Interviewer: The target is the DNA polymerase beta domain protein region, from Bacteria.
Target sequence: MTPSIESDPILRAFLERIASVRPLIKRIVLFGSRARGTHRSDSDYDVLLVVSRKDDALLDVLYDAVMDVLLEHGRLVSLKVFPEREFSRLQSLRSPFMEHVNREGVLIG
Starting nanobody sequence: EVQLVESGGGLVQTGDSLRLSCAASGSDFKFFPMAWFRQAPGKQRELVARVSIAGKTTYADFAKVRFTISRDTAKQTVYLQMSSLRPEDTAVYYCAVLGESGFYWGQGTQVTVSS

The two are predicted to dock like this:
């Protein structure tokens, strides 16, 4: 992970706000323009989360964190949330989306 | 497939009230947070208010006295009651919901507040 991504205040704020559910999260991957370094200053943060199970309590924490970051910092963390089984299935299918994530994604958690 | 339809915008005078509505169709959204955003010309889209799955509400500073967000989960509808409107509230107001694969946005409803 590059130093600029490690020190990004938006990503740090998001990661801090989801700390209570971190044991349920298997993987956190930044992708899209911010992972490539081709973003504009107002670009969203595209973040993929692989979770053990997609239940209401987990989703509430994740999306509250998204909204809190947007309220406090003015930037949108755009989540794609996959259960581990579904992520594994999409990986094995080598979909265009998954190829993009695998090639350019940056593991941040 | 998810569709969000905003309504209730229009041209009003300073000091007026408006109630915006956002109806969701296509999927059951009672399990996802809903929010209102706004975007004035030349500005970033900014959060106005949100309501969590559990019903917790949060407001931007400019909104916390004058605006109220509420949700009718049976109707899959979120409302924004705006009072004491000012010219700086002029913007396109967007409804948002976090669905199964990310955010879904409505097309927006224009609110224009004349002095």
């Amino acid at each position: 992970m590059t130093p600029s991504i490690e020190s990004d205040p938006i990503l740090r704020a998001f990661l801090e706000r989801i700390a209570s559910v971190r044991p349920l999260i298997k993987r956190i991957v930044l992708f899209g323009s911010r992972a490539r370094g081709t973003h504009r200053s107002d670009s969203d943060y595209d973040v993929l989360l692989v979770v053990s199970r997609k239940d209401d309590a987990l989703l509430d924490v994740l999306y509250d964190a998204v909204m809190d970051v947007l309220l406090e910092h003015g930037r949108l963390v755009s989540l794609k949330v996959f259960p581990e089984r579904e992520f594994s299935r999409l990986q094995s299918l080598r979909s265009p989306f998954m190829e993009h994530v695998n090639r350019e994604g940056v593991l941040i958690g | 497939e998810v569709q969000l339809v905003e309504s209730g915008g229009g041209l009003v005078q300073t000091g007026d009230s408006l109630r915006l509505s956002c109806a969701a169709s296509g999927s059951d959204f009672k399990f996802f947070p809903m929010a209102w955003f706004r975007q004035a010309p030349g500005k970033q889209r900014e959060l106005v208010a949100r309501v969590s799955i559990a019903g917790k509400t949060t407001y931007a500073d400019f909104a916390k006295v004058r605006f109220t967000i509420s949700r009718d989960t049976a109707k899959q509808t979120v409302y924004l009651q705006m009072s004491s409107l000012r010219p700086e509230d002029t913007a396109v107001y967007y409804c948002a919901v976090l669905g199964e694969s990310g955010f879904y946005w409505g097309q927006g409803t224009q609110v224009t507040v004349s002095s």
Every structure and outcome we discuss is computed, not measured, so any predicted effect on binding could be mistaken.

Interviewer: The first mutation is F32→L, in CDR1, the first of the nanobody's three binding loops, counting residues straight along the chain. Is this mutant a weaker or stronger partner for the target?

Designer: Apparently neither; it is predicted to bind about as well as the starting design, which stays the current lead. The model doesn't settle on how either protein sits against the target, so no contact of F32 or L32 can be trusted. Swapping an aromatic side chain for a smaller greasy one leaves that uncertainty in place, and the contacts can't tell us more.

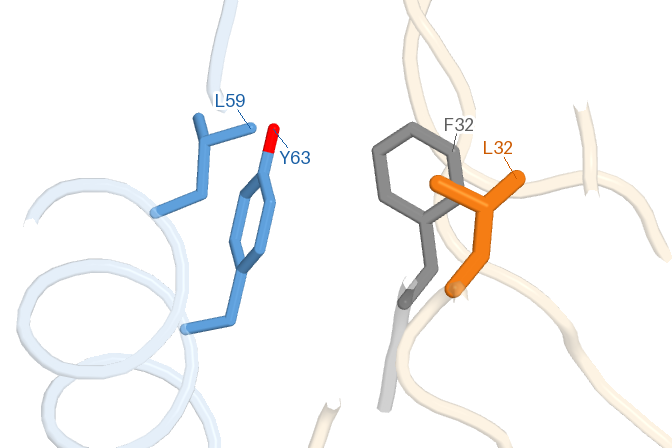
F32→L in close-up, with the old side chain in gray, the new one in orange and target residues L59 and Y63 in blue. In every panel, a dashed line is a polar contact in that particular model; the discussion ignores those that don't recur across predictions.

Interviewer: Next, two mutations together: F31→P in CDR1 and S52→L in CDR2, the second loop. What is their impact on binding strength?

Designer: Predicted binding strength is unaffected, and the starting design remains the current lead. P31 removes an aromatic ring and L52 replaces a small polar side chain with a greasy one, but there is still no reliable placement before or after. With no dependable contacts to compare, I can't say what either mutation does alone.

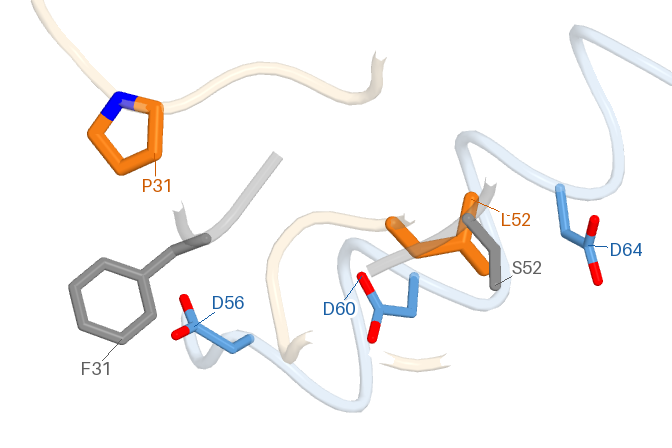
S52→L and F31→P in close-up, with target residues D56, D60 and D64.

Interviewer: R50→N is also in CDR2. It trades a long, positively charged side chain for a shorter, neutral, polar one. How does it rank against the current lead?

Designer: The mutant appears much stronger in the predictions, and it becomes the current lead. R50 had no dependable position, whereas N50 rests against the target's M67 in an interface the model now places consistently. My inference is that a compact, uncharged side chain suits the space beside greasy M67 better than a bulky charged one.

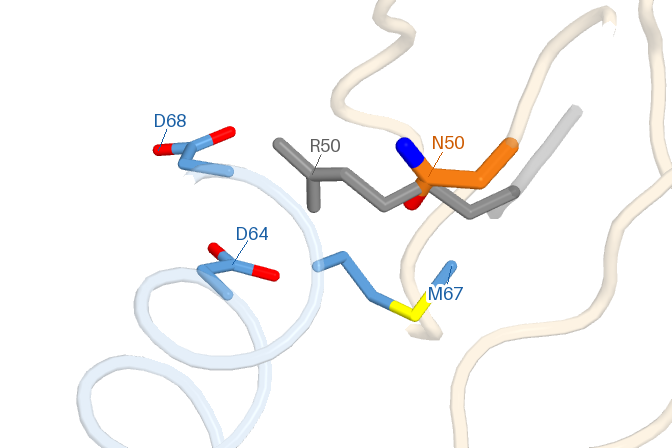
R50→N in close-up, with target residues D64, M67 and D68.

Interviewer: Now L98→I in CDR3, the third loop. Both side chains are greasy and equal in size, but they branch differently. What is the likely effect?

Designer: Likely a loss in binding, so L98 stays in the current lead. L98 packs against the target's Y63, V66 and M67; I98 keeps Y63 and M67 but loses V66. Elsewhere, the binder's P33 and F103 lose their packing on M67. I53 gains packing on L59 and a backbone hydrogen bond to D60, while K56 trades a salt bridge with D68 for one with D64. Those gains evidently don't compensate. The inference is that leucine's shape fits this greasy patch better.

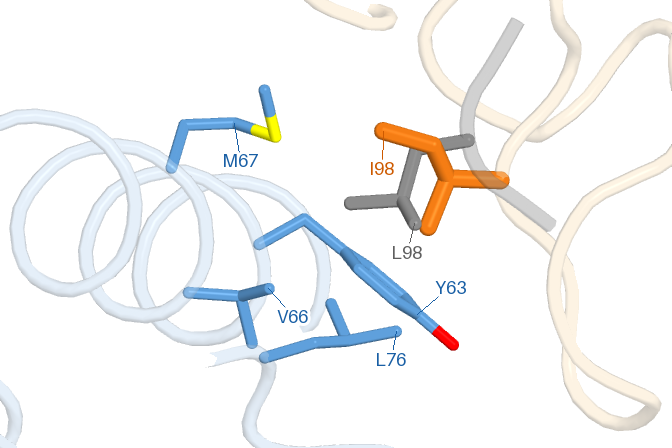
L98→I in close-up, with target residues Y63, V66, M67 and L76.

Interviewer: The same position again, this time L98→A, paired with S52→L in CDR2. Is this mutant predicted to be the better binder?

Designer: No, it is predicted to be worse, and the current lead is unchanged. A98 still meets Y63 but no longer reaches V66 or M67, as might be expected of so short a side chain. S52 made only slight contact with D64, while L52 packs against both D60 and D64. I53 also gains contacts with D56, L59 and D60, but F31, F32 and P33 lose theirs with D56, Y63 and M67 respectively. The lost greasy contacts probably matter, though the pair doesn't show how much each mutation contributes.

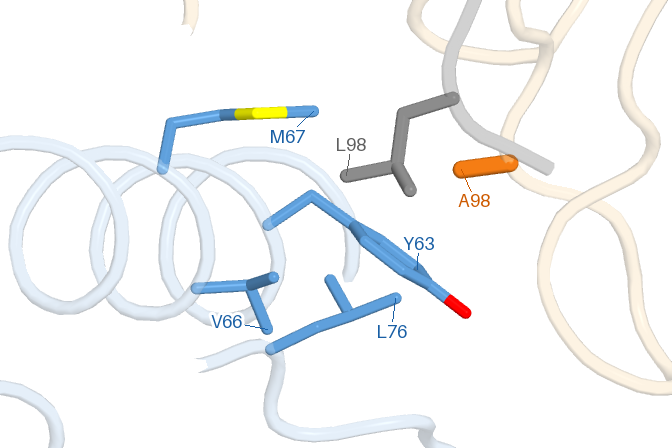
L98→A in close-up, with target residues Y63, V66, M67 and L76.

Interviewer: K30→R in CDR1 keeps the positive charge but changes the group carrying it. What does it do to the interaction with the target?

Designer: It loosens the interaction, according to the predictions, so K30 stays in the current lead. Neither K30 nor R30 holds a lasting contact with the target here. Away from the mutation, K56 loses its salt bridge with D68, while S52 and A54 gain hydrogen bonds to D60, the latter through its backbone. This mix of losses and gains doesn't clearly explain the result.

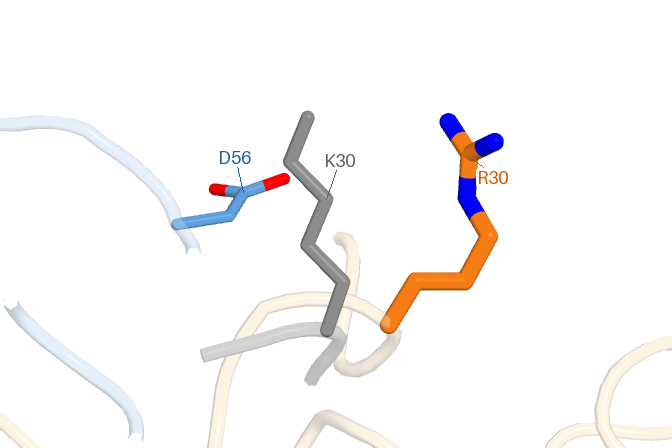
K30→R in close-up, with target residue D56.

Interviewer: S52→F puts a large aromatic ring in CDR2 where there was a small polar side chain. Is the mutant a weaker or stronger partner?

Designer: Weaker, it appears, and by a large margin; the current lead keeps S52. That serine only grazes the target's D64. With F52, the model no longer finds a dependable placement at all, so there are no new contacts to interpret. A plausible reason is that a bulky, greasy ring is poorly suited to a spot beside acidic residues.

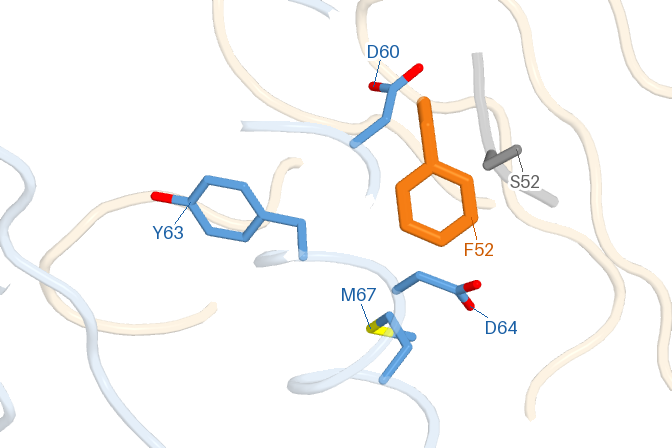
S52→F in close-up, with target residues D60, Y63, D64 and M67.

Interviewer: Two neighbouring CDR2 mutations come next: I53→L and A54→R. What is their impact on binding strength?

Designer: Predicted binding strength increases, and this mutant becomes the current lead. I53 and A54 each had only light contact with D60. Now L53 packs against D56, and R54 lies along D60. The longer, positively charged R54 plausibly suits this acidic stretch of the target. Since both mutations arrived together, neither can be given the credit alone.

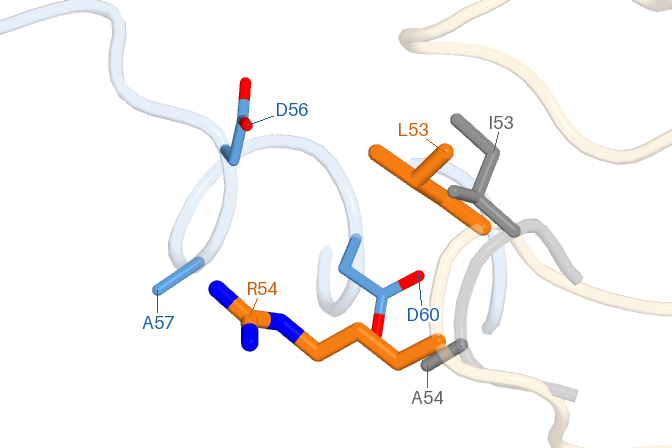
A54→R and I53→L in close-up, with target residues D56, A57 and D60.

Interviewer: If positive charge suits that stretch, what about S52→R in CDR2, combined with G102→T in CDR3? Rank this mutant against the current lead.

Designer: The current lead is predicted to bind far more strongly, so it stays. S52 lightly touches D60 and D64, and G102 does the same with L76 and S78. After the change, neither new residue has a trustworthy position against the target. Nearby acids alone evidently don't guarantee a home for an arginine. Bulk at either position might be the problem, but the pair can't separate them.

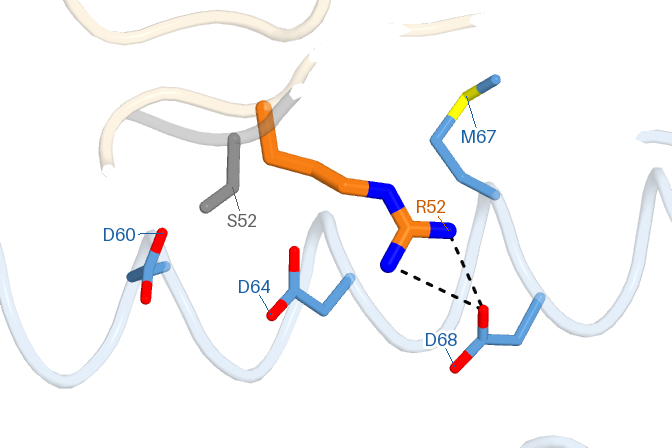
S52→R in close-up, with target residues D60, D64, M67 and D68.

Interviewer: Next, F31→P in CDR1 together with N50→R in CDR2, which restores the arginine of the starting design. What is the likely effect?

Designer: Likely a large loss in binding, and the current lead stands. F31 packs against D56 and L59, and P31 has no lasting contact. R50 still packs on M67 and adds a salt bridge with D68, while K56 shifts its own salt bridge from D68 to D64. L53 also gains packing on D60. So an extra charge pairing doesn't rescue the mutant. Losing the aromatic contacts of F31 may contribute, but this pair can't say which mutation does the damage.

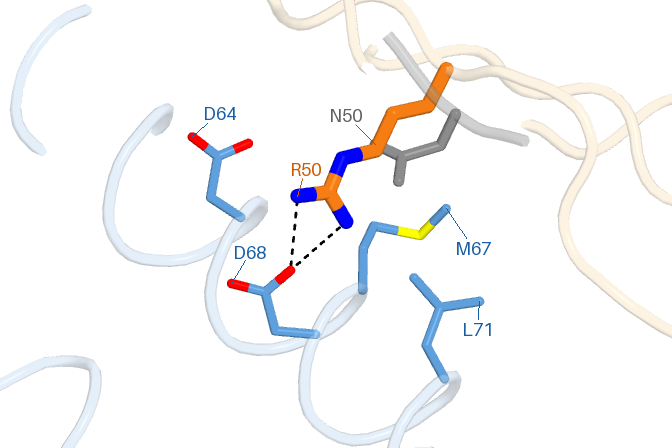
N50→R in close-up, with target residues D64, M67, D68 and L71.

Interviewer: L53→H in CDR2 and E100→Y in CDR3 come as a pair. Is this mutant predicted to be the better binder?

Designer: No, it is predicted to be worse, so both original residues remain in the current lead. L53 packs on D56; H53 instead forms a hydrogen bond to D60. E100 has a salt bridge with K54 and backbone hydrogen bonds to S78 and K80, whereas Y100 makes only glancing contact with K54, Y63, L79 and K80. F31 also lets go of L59. Losing the negative charge opposite K54 is a likely cost, though L53→H may share the blame.

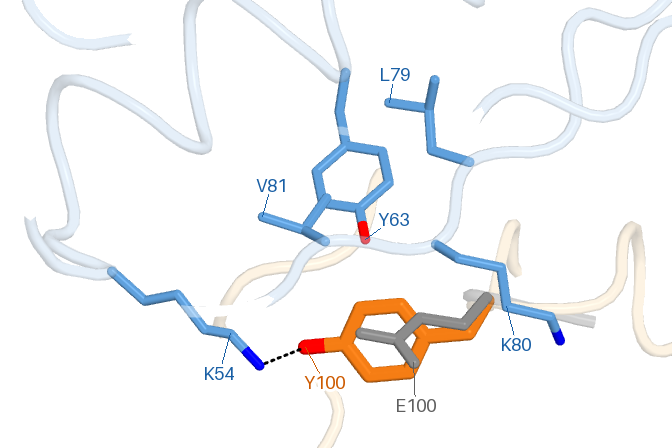
E100→Y in close-up, with target residues K54, Y63, L79, K80 and V81.

Interviewer: Now S52→N in CDR2 with S101→G in CDR3. What does the pair do to the interaction with the target?

Designer: It tightens the interaction, by prediction, and the mutant becomes the current lead. S52 only brushed D60 and D64, but N52 forms a hydrogen bond to D64. S101 had slight contact with K80; G101 makes backbone hydrogen bonds to S78 and with the backbone of L79. There are losses too: F31 leaves L59, L53 leaves D56, and E100 gives up its backbone bond to S78. The new polar contacts plausibly outweigh these, but the two mutations aren't tested apart.

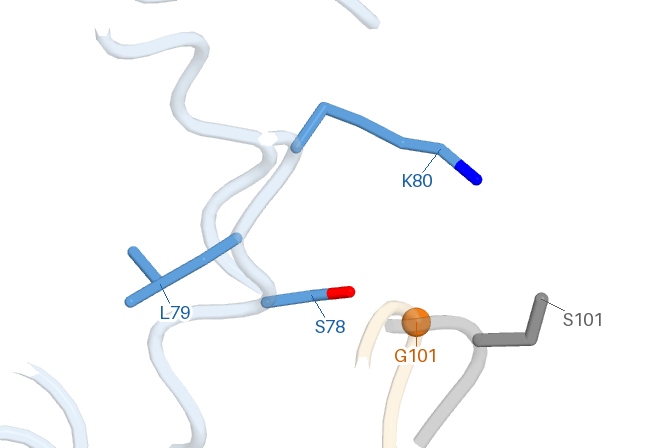
S101→G in close-up, with target residues S78, L79 and K80.

Interviewer: N50→R returns, this time alone on the current lead. Is it a weaker or stronger partner?

Designer: Weaker, it appears, by a large margin, and N50 stays in the current lead. R50 keeps the packing on M67 and gains a salt bridge with D68, yet L47, a framework residue outside the loops, loses its contact with M67. This is the isolated test the earlier pair lacked: the arginine is predicted to be harmful without any help from F31→P. The inference is that its bulk and charge disturb the greasy surroundings of M67 by more than the salt bridge repays.

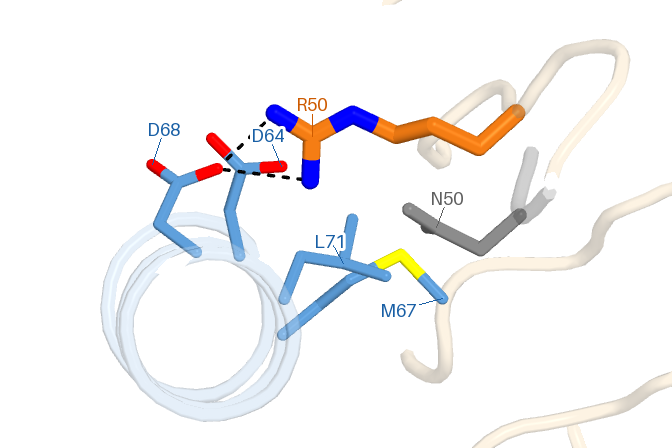
N50→R in close-up, with target residues D64, M67, D68 and L71.

Interviewer: Two CDR1 neighbours change next: F32→A and P33→V. What is their impact on binding strength?

Designer: Predicted binding strength increases, and this mutant becomes the current lead. The direct contacts are preserved: A32 still packs on Y63, as F32 did, and V33 still meets Y63 and M67, as P33 did. Around them, K30 gains a salt bridge with D56, N52 packs on D60, and F37 moves from L70 to L71. L47 and N50 lose their contacts with M67. Smaller or differently shaped side chains may let the surroundings settle better, but the credit belongs to the pair.

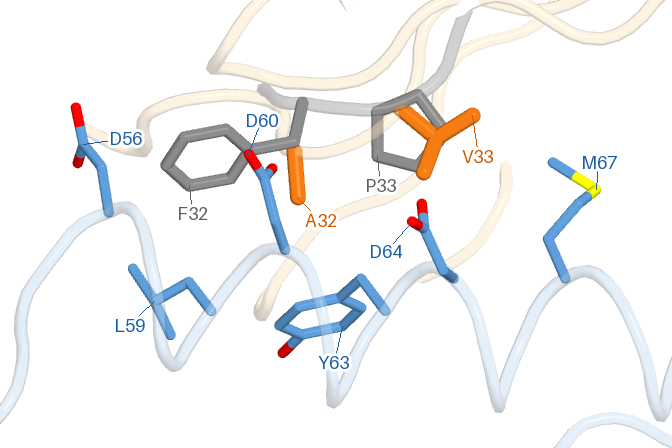
P33→V and F32→A in close-up, with target residues D56, L59, D60, Y63, D64 and M67.

Interviewer: K30 now has a salt bridge, so K30→R can be tried again, with T58→S in CDR2 alongside. How does this mutant rank against the current lead?

Designer: The current lead is predicted to be much the stronger binder, and it carries on unchanged. R30 keeps the salt bridge with D56, and position 58 has no lasting target contact before or after. L47 and N50 even regain M67, while F37 loses L71 and F103 loses L76. Those two greasy losses may contribute, but the contacts don't account for so large a drop.

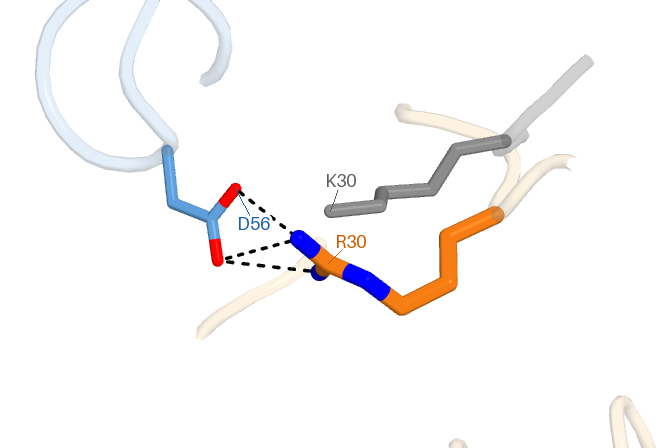
K30→R in close-up, with target residue D56.

Interviewer: The last pair is A32→H in CDR1 and E100→I in CDR3. What is the likely effect?

Designer: Likely a large loss in binding, so the current lead is kept. H32 gains more contact than A32 had, packing on D56, L59 and Y63 with a hydrogen bond to D60. But L53 loses its packing on L59 and D60 and its backbone hydrogen bond to D60. E100 had a salt bridge with K54 and a backbone hydrogen bond to Y63, and I100 merely grazes both residues. A greasy side chain can't replace the negative charge facing K54, which is a likely part of the loss.

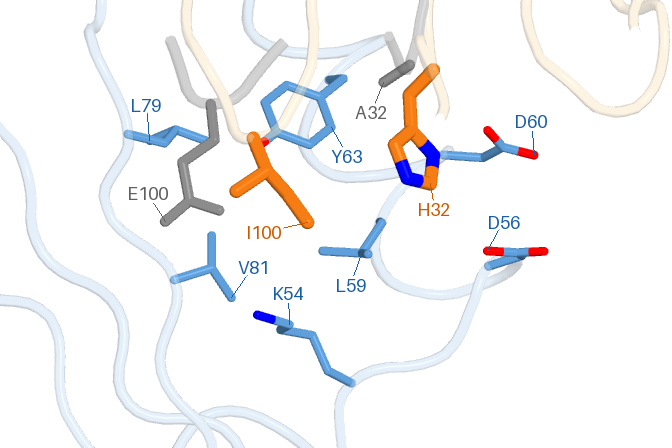
E100→I and A32→H in close-up, with target residues K54, D56, L59, D60, Y63, L79 and V81.

Interviewer: Which design finishes best?

Designer: The one that gained F32→A and P33→V. It also carries R50→N, S52→N, I53→L, A54→R and S101→G, and it is predicted to bind far better than the starting design.
Final sequence: EVQLVESGGGLVQTGDSLRLSCAASGSDFKFAVMAWFRQAPGKQRELVANVNLRGKTTYADFAKVRFTISRDTAKQTVYLQMSSLRPEDTAVYYCAVLGEGGFYWGQGTQVTVSS

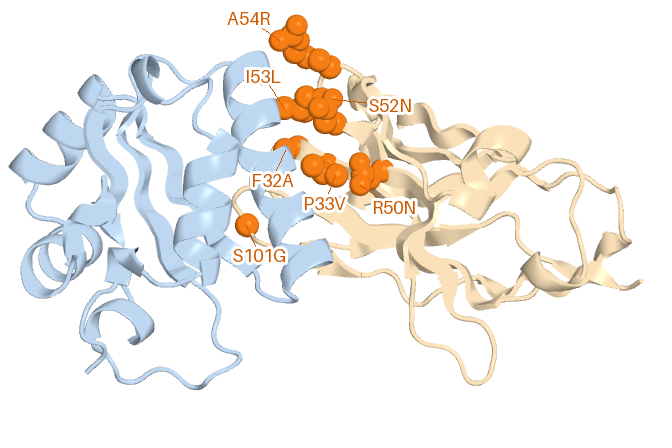
The whole final complex, with the target in pale blue, the binder in pale orange and the side chains that differ from the start as orange spheres.

Interviewer: So what does this target want from a binder?

Designer: The predictions favor a greasy centre with matched charges around it. At the centre, L98 packs on the target's Y63, V66 and M67. Leucine is preferred there: isoleucine alone is predicted to be worse, and so is alanine, though that came with S52→L. F103, V33, A32 and the framework residues F37 and L47 extend the greasy contact across Y63, M67, L70, L71 and L76.

Along the acidic edge, CDR2 does most of the work. L53 and R54 cover D56, L59 and D60, and N52 hydrogen-bonds to D64. Position 52 seems to want something small and polar: phenylalanine alone is predicted to be much worse, and arginine fares badly too, though alongside G102→T. Position 50 favors neutral asparagine over arginine, even when arginine finds an acid to pair with.

At the rim, E100 should keep its negative charge opposite K54; both replacements fared worse, each with a partner mutation. K30 is best left as lysine, since arginine is predicted to be worse even where it keeps the salt bridge with D56, for reasons the contacts don't reveal.

What to avoid, then, is trimming or reshaping L98, putting bulk at position 52, and adding positive charge simply because an acid is near. A new contact is no guarantee of stronger predicted binding if its neighbours lose theirs.